Side-chain changes in a nanobody directed at a Bacteroidota acylphosphatase

The site examined on this Bacteroidota acylphosphatase posed a problem of mixed chemistry. A helix presented nonpolar and aromatic side chains (I58, W60, Y62 and V63) among polar and charged ones (E51, N55, K56 and N59). Beside it lay strands bearing Y5, V73, A75 and several glutamates. A binder here had to cover the nonpolar surface without stranding polar groups, which are costly to remove from water unless they find a new partner. All structures and binding effects described here were predicted by computation, not measured.

Target sequence: MLRHYNITVKGRVQGVAFRFNAQAEASKLDLTGYVKNLADGDVYIEAEGDEEKINKFINWCYVGPRLAQVQEVIAEESETKGFQTFELKR

Starting nanobody sequence: QVQLQESGGGLVQAGGSLRLSCAASGISIRGQIVAWYRQTPGKQRERIAIIMYANVKKYVDSVKGRFTISRDDAKNTMYLQMNSLIPEDTAVYYCNLIALYRGRLQDFWGRGTQVTVSS

Co-folded model of the target and the binder:
């Protein structure tokens, strides 16, 4: 069943290749959506796919790439948008 | 209804050991982030141990080498092995589970168990 979660990652998460690695991890998990940096320093993600795989992706977000220092992850379900790929947005 | 229940706390002499357990019901801990926190009066709760993605374990410096977090997913239970206890370890210990539940990533907490380390 296709599910959609809005995910916010807080901490030292920009400038550490977070978006590139998030795209790679989401693709391995067959998730669609996108990842982008927010002006306040957060990383924002919308992810669609199987809920078990979204959960694994969220758990990865707590670790992040090697140089990330993740302080908090917030995730909430919302309506599906039908993303076709997992995009790295600027 | 999700519930977490700690056990294994108590009074122990400095240098001793305790093993805390936390049993979960109403949700499976399999694949979820689990952690132990502690709190002394007048201070905020401090995360001291966590199991993260791919079974990555992290500890605060004050407990590294003395405490070990573990889990038994078949028993739906997480553990904290505490060795070489010192009076500064005296606190209420809480287990924590982070999981998607009813459309939201949520923290679930136990009621806490007192650990008192006497000199």
């Amino acid at each position: 069943m296709l599910r959609h979660y809005n995910i916010t990652v807080k901490g030292r998460v920009q400038g550490v290749a977070f978006r590139f690695n998030a795209q790679a991890e989401a693709s391995k998990l067959d998730l669609t959506g996108y990842v982008k940096n927010l002006a306040d320093g957060d990383v924002y993600i919308e992810a669609e796919g199987d809920e078990e795989k979204i959960n694994k992706f969220i758990n990865w977000c707590y670790v992040g790439p090697r140089l990330a220092q993740v302080q908090e992850v917030i995730a909430e379900e919302s309506e599906t948008k039908g993303f076709q790929t997992f995009e790295l947005k600027r | 209804q999700v519930q977490l229940q700690e056990s294994g706390g108590g009074l122990v002499q400095a240098g001793g050991s305790l093993r805390l357990s936390c049993a979960a019901s109403g949700i499976s801990i399999r694949g979820q982030i689990v952690a132990w926190y502690r709190q002394t009066p007048g201070k905020q709760r401090e995360r001291i141990a966590i199991i993260m993605y791919a079974n990555v374990k992290k500890y605060v410096d004050s407990v590294k080498g003395r405490f070990t977090i573990s889990r038994d997913d078949a028993k739906n239970t997480m553990y904290l092995q505490m060795n070489s206890l010192i009076p500064e370890d005296t606190a209420v210990y809480y287990c924590n589970l982070i999981a998607l539940y009813r459309g939201r990533l949520q923290d679930f907490w136990g009621r806490g168990t007192q650990v008192t380390v006497s000199s």

Residues are numbered sequentially along each chain, not by an antibody scheme. In the starting model, the binder's CDR1 and CDR2 loops lay against the target helix, while CDR3 reached across to the strands and formed backbone hydrogen bonds with target A75 and E77. Every mutation was in the binder. Each variant was made from, and compared with, the best design so far, called the baseline.

1. With L105D, predicted affinity was much lower. Binder L105, in CDR3, had rested against target I58, Y62, V73 and A75, and its backbone had paired with that of A75. The aspartate variant could not be placed reliably on the target. A carboxylate probably suited this largely nonpolar patch poorly, since it would give up water with no positive charge to compensate.

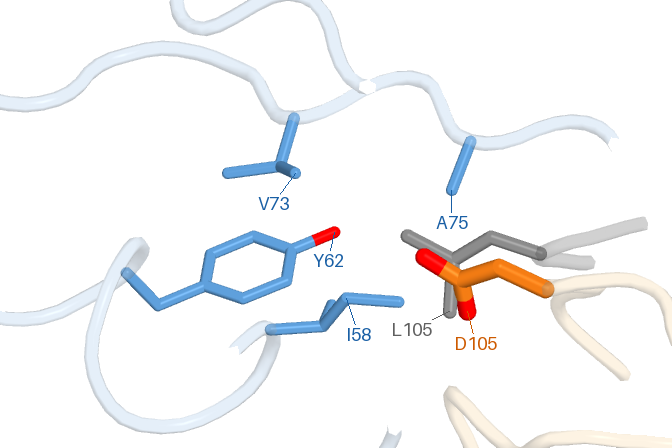
L105D, with the variant laid onto the earlier design's pose, is shown near target I58, Y62, V73 and A75, with the old side chain gray, the new one orange and target residues blue. Throughout, dashed lines are the polar contacts of just the one model drawn; only those that persist from model to model count as bonds in the text.

2. L100T was predicted to be very harmful. Binder L100, also in CDR3, had bridged target Y5 on a strand and N55 and I58 on the helix. With threonine, no dependable binding arrangement emerged. This shorter, more polar side chain, which branches next to the backbone, presumably could not fill the same space.

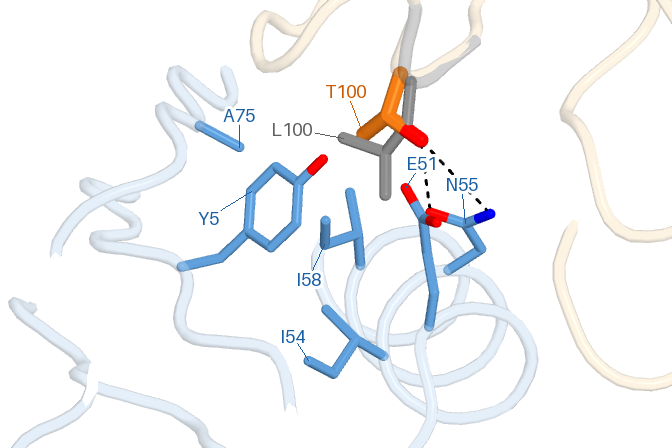
L100T is shown with target Y5, E51, I54, N55, I58 and A75.

3. M52P was expected to help, and it became the new baseline. In CDR2, the binder's methionine had contacted target Y62 and V63, whereas proline contacted V63 alone. The contacts therefore did not explain the gain. One possibility is that proline, whose ring restricts the backbone, held the loop in a favorable shape while still offering V63 a nonpolar surface.

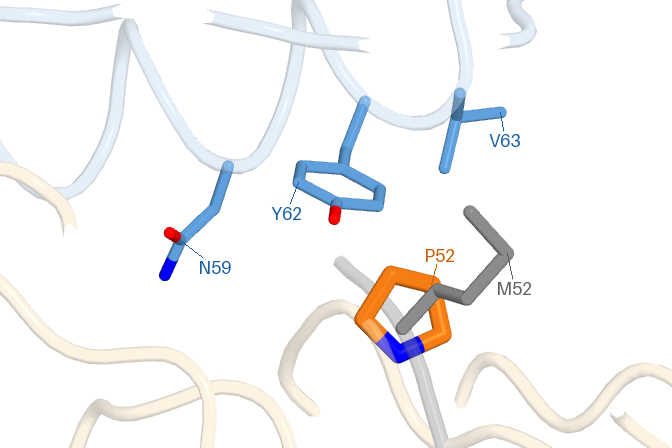
M52P is shown beside target N59, Y62 and V63.

4. Predicted affinity fell sharply with L100I/L105R. The two binder leucines had covered the target surface from Y5 and I58 to Y62 and V73, and without them the model settled on no clear complex. Arginine brought a long, charged side chain to a nonpolar patch, and isoleucine moved a branch closer to the backbone. Either could have been responsible.

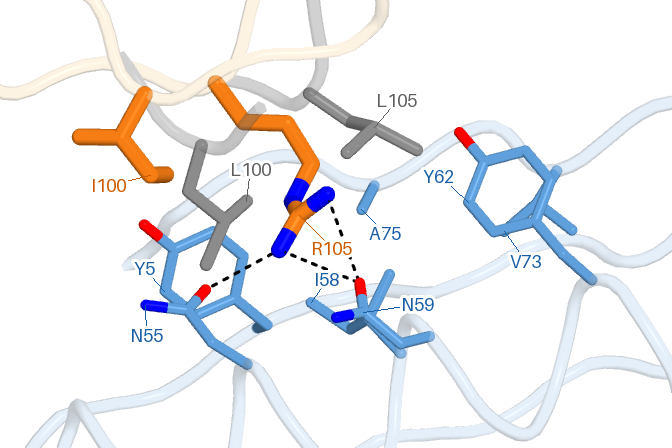
L100I/L105R is shown with target Y5, N55, I58, Y62, V73 and A75.

5. Q32N/I33V, in CDR1, was expected to hurt. Binder N32 kept the hydrogen bond that glutamine had made to target N55, and V33 still lay against target N59 and Y62. The backbone of binder G31 even gained a hydrogen bond to target N55. Both side chains were one carbon smaller and may have fitted less closely, but the contacts gave no clear reason for the decline.

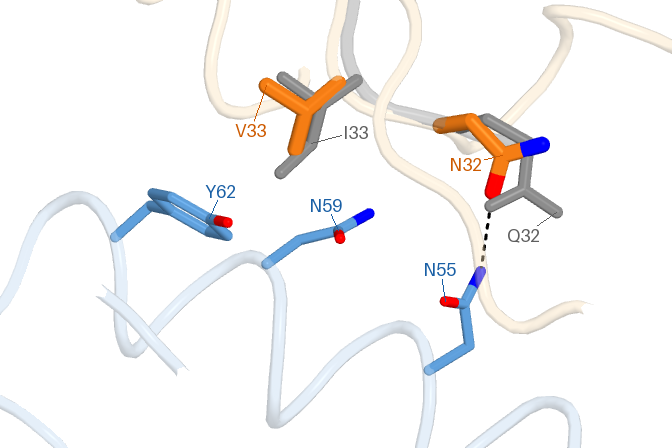
Q32N/I33V is shown next to target N55, N59 and Y62.

6. For I98Y/L105I, predicted affinity was far lower. Binder I98, in CDR3, had leaned on target Y62, next to the patch covered by L105. The variant's position on the target was uncertain, so its new contacts were unknown. Tyrosine may have crowded Y62, or isoleucine may have been the wrong shape at 105, and the pair did not distinguish these explanations.

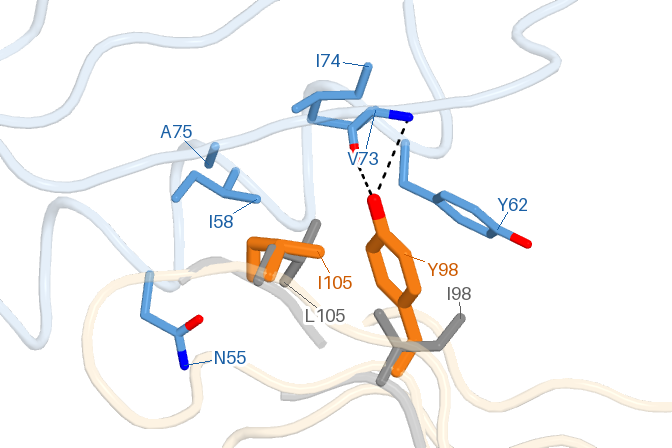
I98Y/L105I is shown with target I58, Y62, V73, I74 and A75.

7. I33V alone was predicted to be harmful. Valine touched the same target residues as isoleucine, N59 and Y62, so the loss may have reflected looser packing in this baseline. The result showed that I33V was enough to lower predicted affinity and could account for the outcome of variant 5 without any contribution from Q32N.

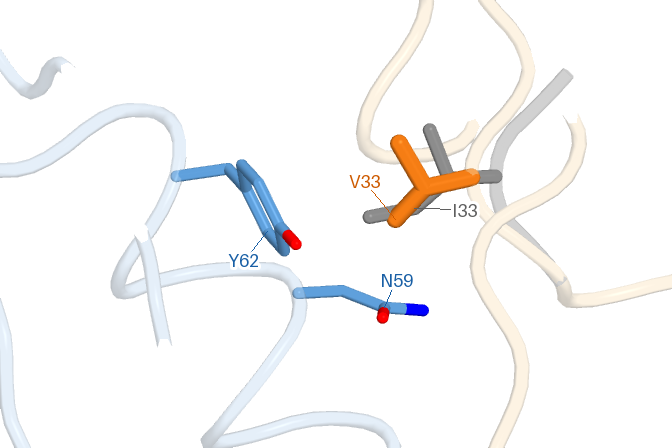
I33V is shown against target N59 and Y62.

8. L100I/L105P was expected to hurt severely. The model offered no trustworthy complex to compare with the leucines' packing around target I58. Proline lacks a backbone NH and restricts the chain, so it could have disturbed the pairing of binder residue 105 with target A75. Because L100I was also present, this remained an inference.

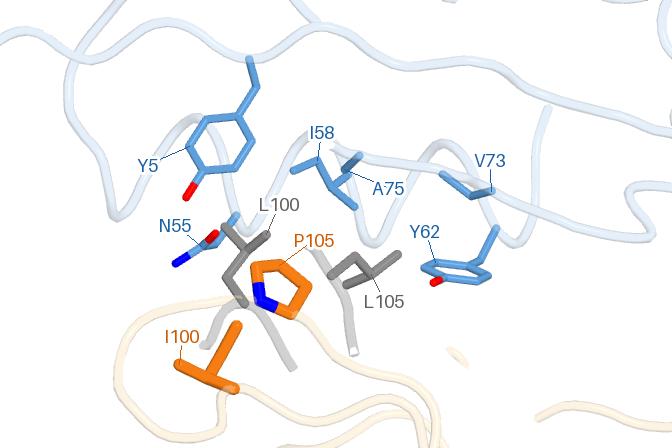
L100I/L105P is shown with target Y5, N55, I58, Y62, V73 and A75.

9. I98D/L105M lowered predicted affinity greatly. Both original binder residues had touched target Y62, and the variant could not be positioned with any certainty. Methionine is usually a mild replacement for leucine, whereas aspartate would put a charge against an aromatic ring. That made I98D the likelier cause on chemical grounds, although neither mutation was tested alone.

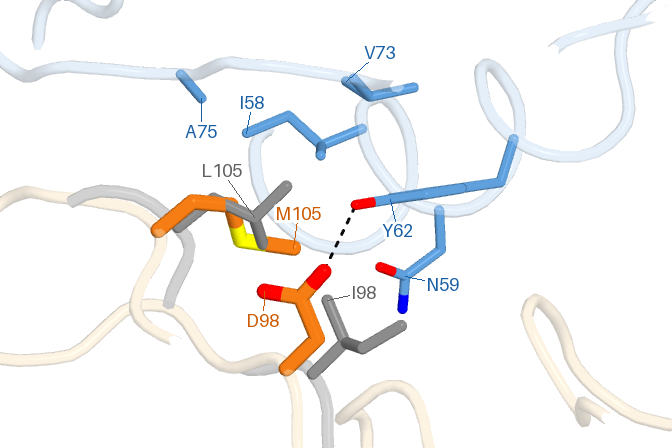
I98D/L105M is shown near target I58, N59, Y62, V73 and A75.

10. N55D was predicted to be harmless but brought no clear gain, and it was not kept. This residue was the binder's own N55, in CDR2, distinct from N55 of the target. Neither asparagine nor aspartate made a lasting contact with the target, so the added charge probably stayed in solvent.

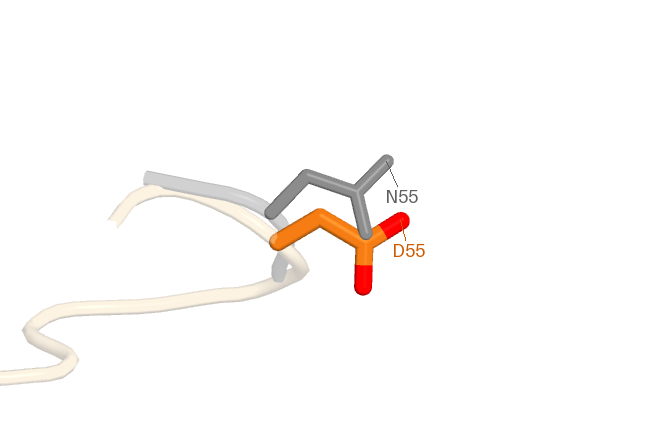
N55D is shown with no target residue close enough to be drawn.

11. With I33A, predicted affinity was much lower. Binder I33 had packed against target N59 and Y62, but alanine only grazed N59. New hydrogen bonds from the backbones of binder G31 and P52, to target N55 and N59 respectively, did not compensate. In this baseline the penalty grew from valine to alanine, consistent with a progressive loss of nonpolar contact.

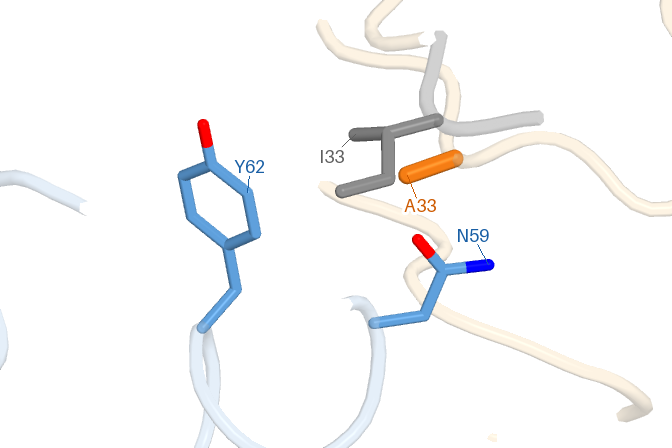
I33A is shown beside target N59 and Y62.

12. Q32N/D107H was predicted to be helpful, and both mutations joined M52P in the baseline. Binder residue 32 lost its hydrogen bond to target N55 and only brushed N55 and N59, while the backbones of binder G31 and P52 gained hydrogen bonds to N55 and N59, respectively. In CDR3, D107 had made no persistent contact, and histidine lightly touched target Y62. Removing a negative charge near the target's glutamate-bearing strand may have helped, as may a closer approach of the loops. The same backbone bonds had appeared in variant 11, however, and neither mutation could be credited separately.

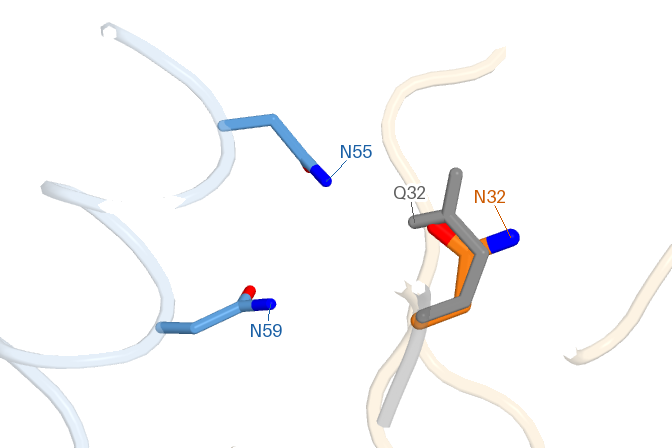
Q32N is shown with target N55 and N59.

13. L100F was expected to hurt substantially. Phenylalanine kept the leucine's contacts with target Y5, N55 and I58 and also reached A75, while binder I50 and K58 gained packing on target Y62 and V63, respectively. However, binder G31 lost its backbone hydrogen bonds to target N55 and N59, and binder L105 lost contact with target I58. The larger ring appeared to shift the binder, gaining contacts at the expense of the existing fit.

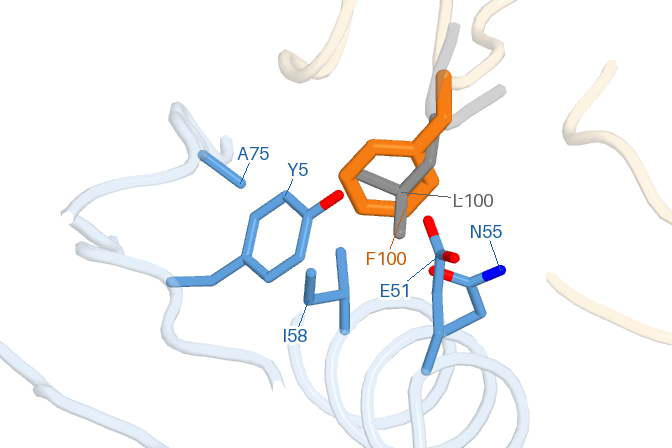
L100F is shown among target Y5, E51, N55, I58 and A75.

14. Predicted affinity was lower with L105A. In this baseline, binder L105 covered target I58, V73 and A75. Alanine preserved the backbone pairing and packing with A75 but no longer reached I58 or V73. The leucine side chain thus appeared to contribute beyond its backbone, although shortening it seemed less disruptive than introducing a charge had been in variant 1.

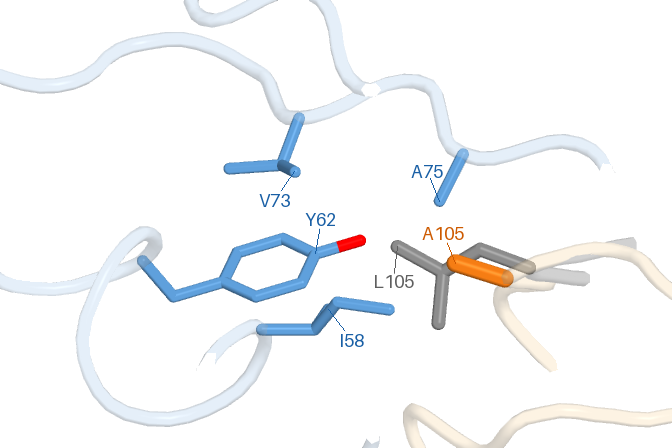
L105A is shown with target I58, Y62, V73 and A75.

15. G103A left predicted affinity essentially unchanged and was not carried forward. Both glycine and alanine at this CDR3 position formed a hydrogen bond between the binder backbone and that of target E77. Since the interaction did not use a side chain, an added methyl group was apparently tolerated without offering anything new.

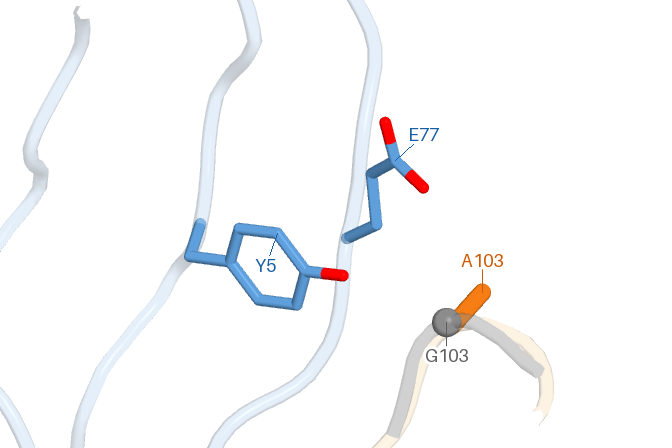
G103A is shown near target Y5 and E77.

16. L100Y was predicted to be strongly harmful. The leucine's packing against target Y5, N55 and I58 gave way to a model with no well-defined binding mode. Tyrosine has the bulk of phenylalanine plus a hydroxyl that needs a partner. Together with the threonine and phenylalanine results, this suggested a space closely matched to leucine in size and polarity.

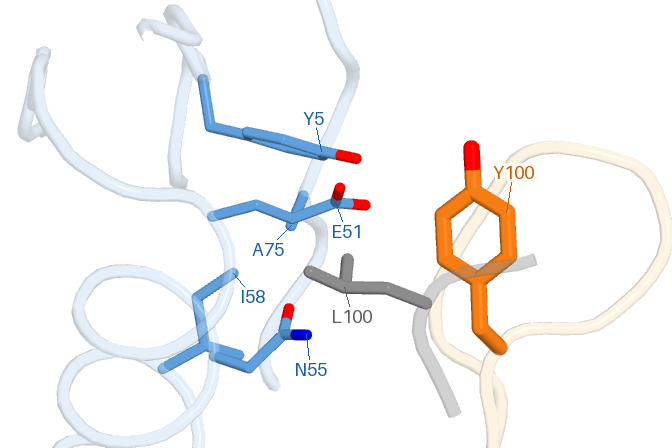
L100Y is shown among target Y5, E51, N55, I58 and A75.

17. For L100S/L105W, predicted affinity was far lower. Both binder leucines had contacted target I58, and no reliable complex was obtained after their replacement. Serine probably left the space by target Y5 underfilled, while tryptophan may have been too large for the patch by V73 and A75. Their separate effects were unresolved.

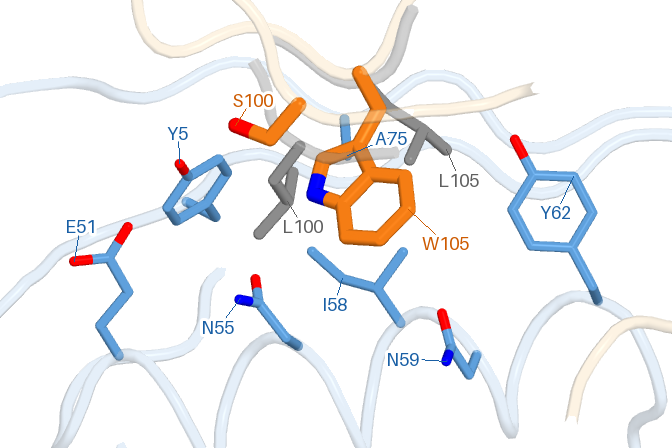
L100S/L105W is shown with target Y5, N55, I58, Y62 and A75.

18. Y53W/H107S was expected to hurt. Binder Y53, in CDR2, had lain across target N59, W60 and V63, whereas tryptophan contacted only W60. Serine lost the histidine's light touch on target Y62, and the backbone hydrogen bond from binder P52 to target N59 disappeared. The larger ring may have sat less well on the helix, but the loss of histidine could also have contributed.

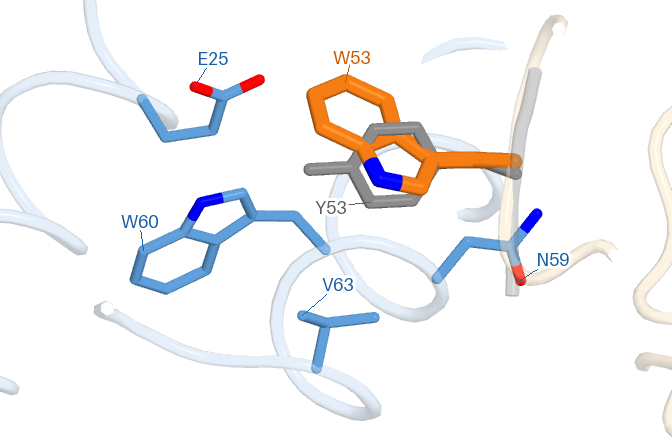
Y53W is shown with target E25, N59, W60 and V63.

19. With I33V/Y53L, predicted affinity was higher, and the variant became the baseline. Binder L53 kept the tyrosine's contacts with target N59, W60 and V63. V33 retained target N59 but lost Y62, which binder I50 now contacted. Binder R47, in the framework, and K58, in CDR2, gained hydrogen bonds to the target backbone at Q71 and V63, respectively, while the P52 bond to target N59 was lost. The smaller side chains may have let the binder settle differently on the helix. Because I33V had been unfavorable in an earlier baseline, Y53L was a plausible source of the gain, but it was never tested alone and the valine's effect may have depended on its neighbors.

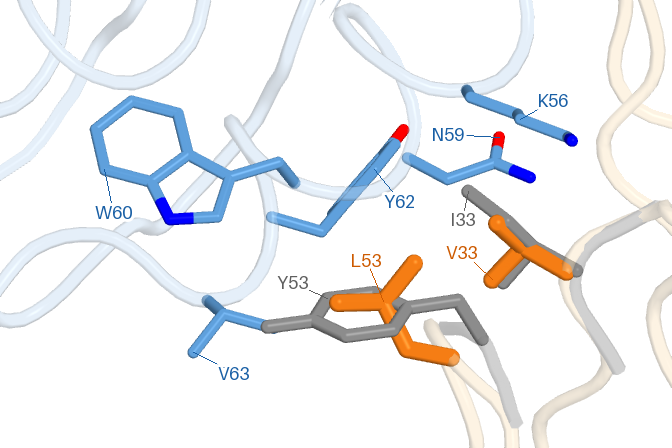
I33V/Y53L is shown with target K56, N59, W60, Y62 and V63.

Variant 19 was the best design overall and carried Q32N/I33V/M52P/Y53L/D107H. Its predicted affinity was much higher than that of the starting nanobody, and its interface was modelled with confidence. In that model, binder H107 formed a hydrogen bond to target E72, and binder R47 reached the backbone of target V70 as well as Q71.

Final nanobody sequence: QVQLQESGGGLVQAGGSLRLSCAASGISIRGNVVAWYRQTPGKQRERIAIIPLANVKKYVDSVKGRFTISRDDAKNTMYLQMNSLIPEDTAVYYCNLIALYRGRLQHFWGRGTQVTVSS

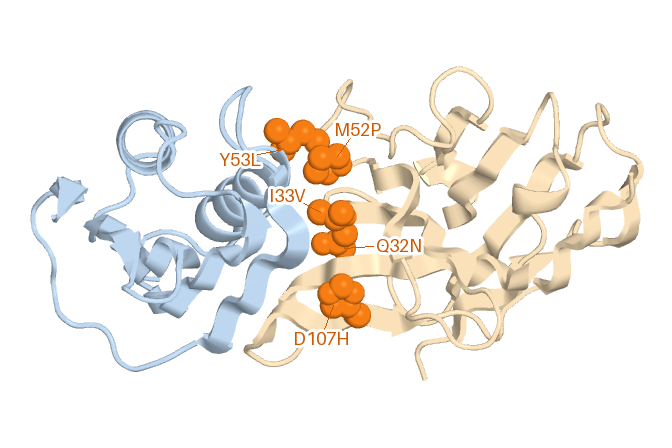
The whole final complex is shown with the target pale blue, the binder pale orange and the side chains that differ from the start as orange spheres.

Overall, the predictions favored nonpolar side chains of closely matched size, flanked by hydrogen bonds involving the backbone. The clearest preferences were for leucine at binder position 100, against target Y5, N55 and I58, and leucine at 105, against target I58, V73 and A75. Along the helix, the best model placed binder P52 on target V63, L53 across N59, W60 and V63, and I50 and I98 on Y62, although position 98 was varied only together with 105. Position 33 favored a branched nonpolar residue, with valine appearing in an improved design only alongside L53. N32 and H107 were favored as a pair.

Around this core, the best model used the backbone of binder G31 to engage target N55 and N59, paired the backbone at binder 103 and 105 with target E77 and A75, and directed binder R47 and K58 to the target backbone. Binder positions 55 and 103 tolerated the small changes tested. The predictions argued against aromatic or small polar residues at 100, a charge or a shortened side chain at 105, and alanine at 33. They also argued against pursuing extra contacts at the expense of the packing already in place.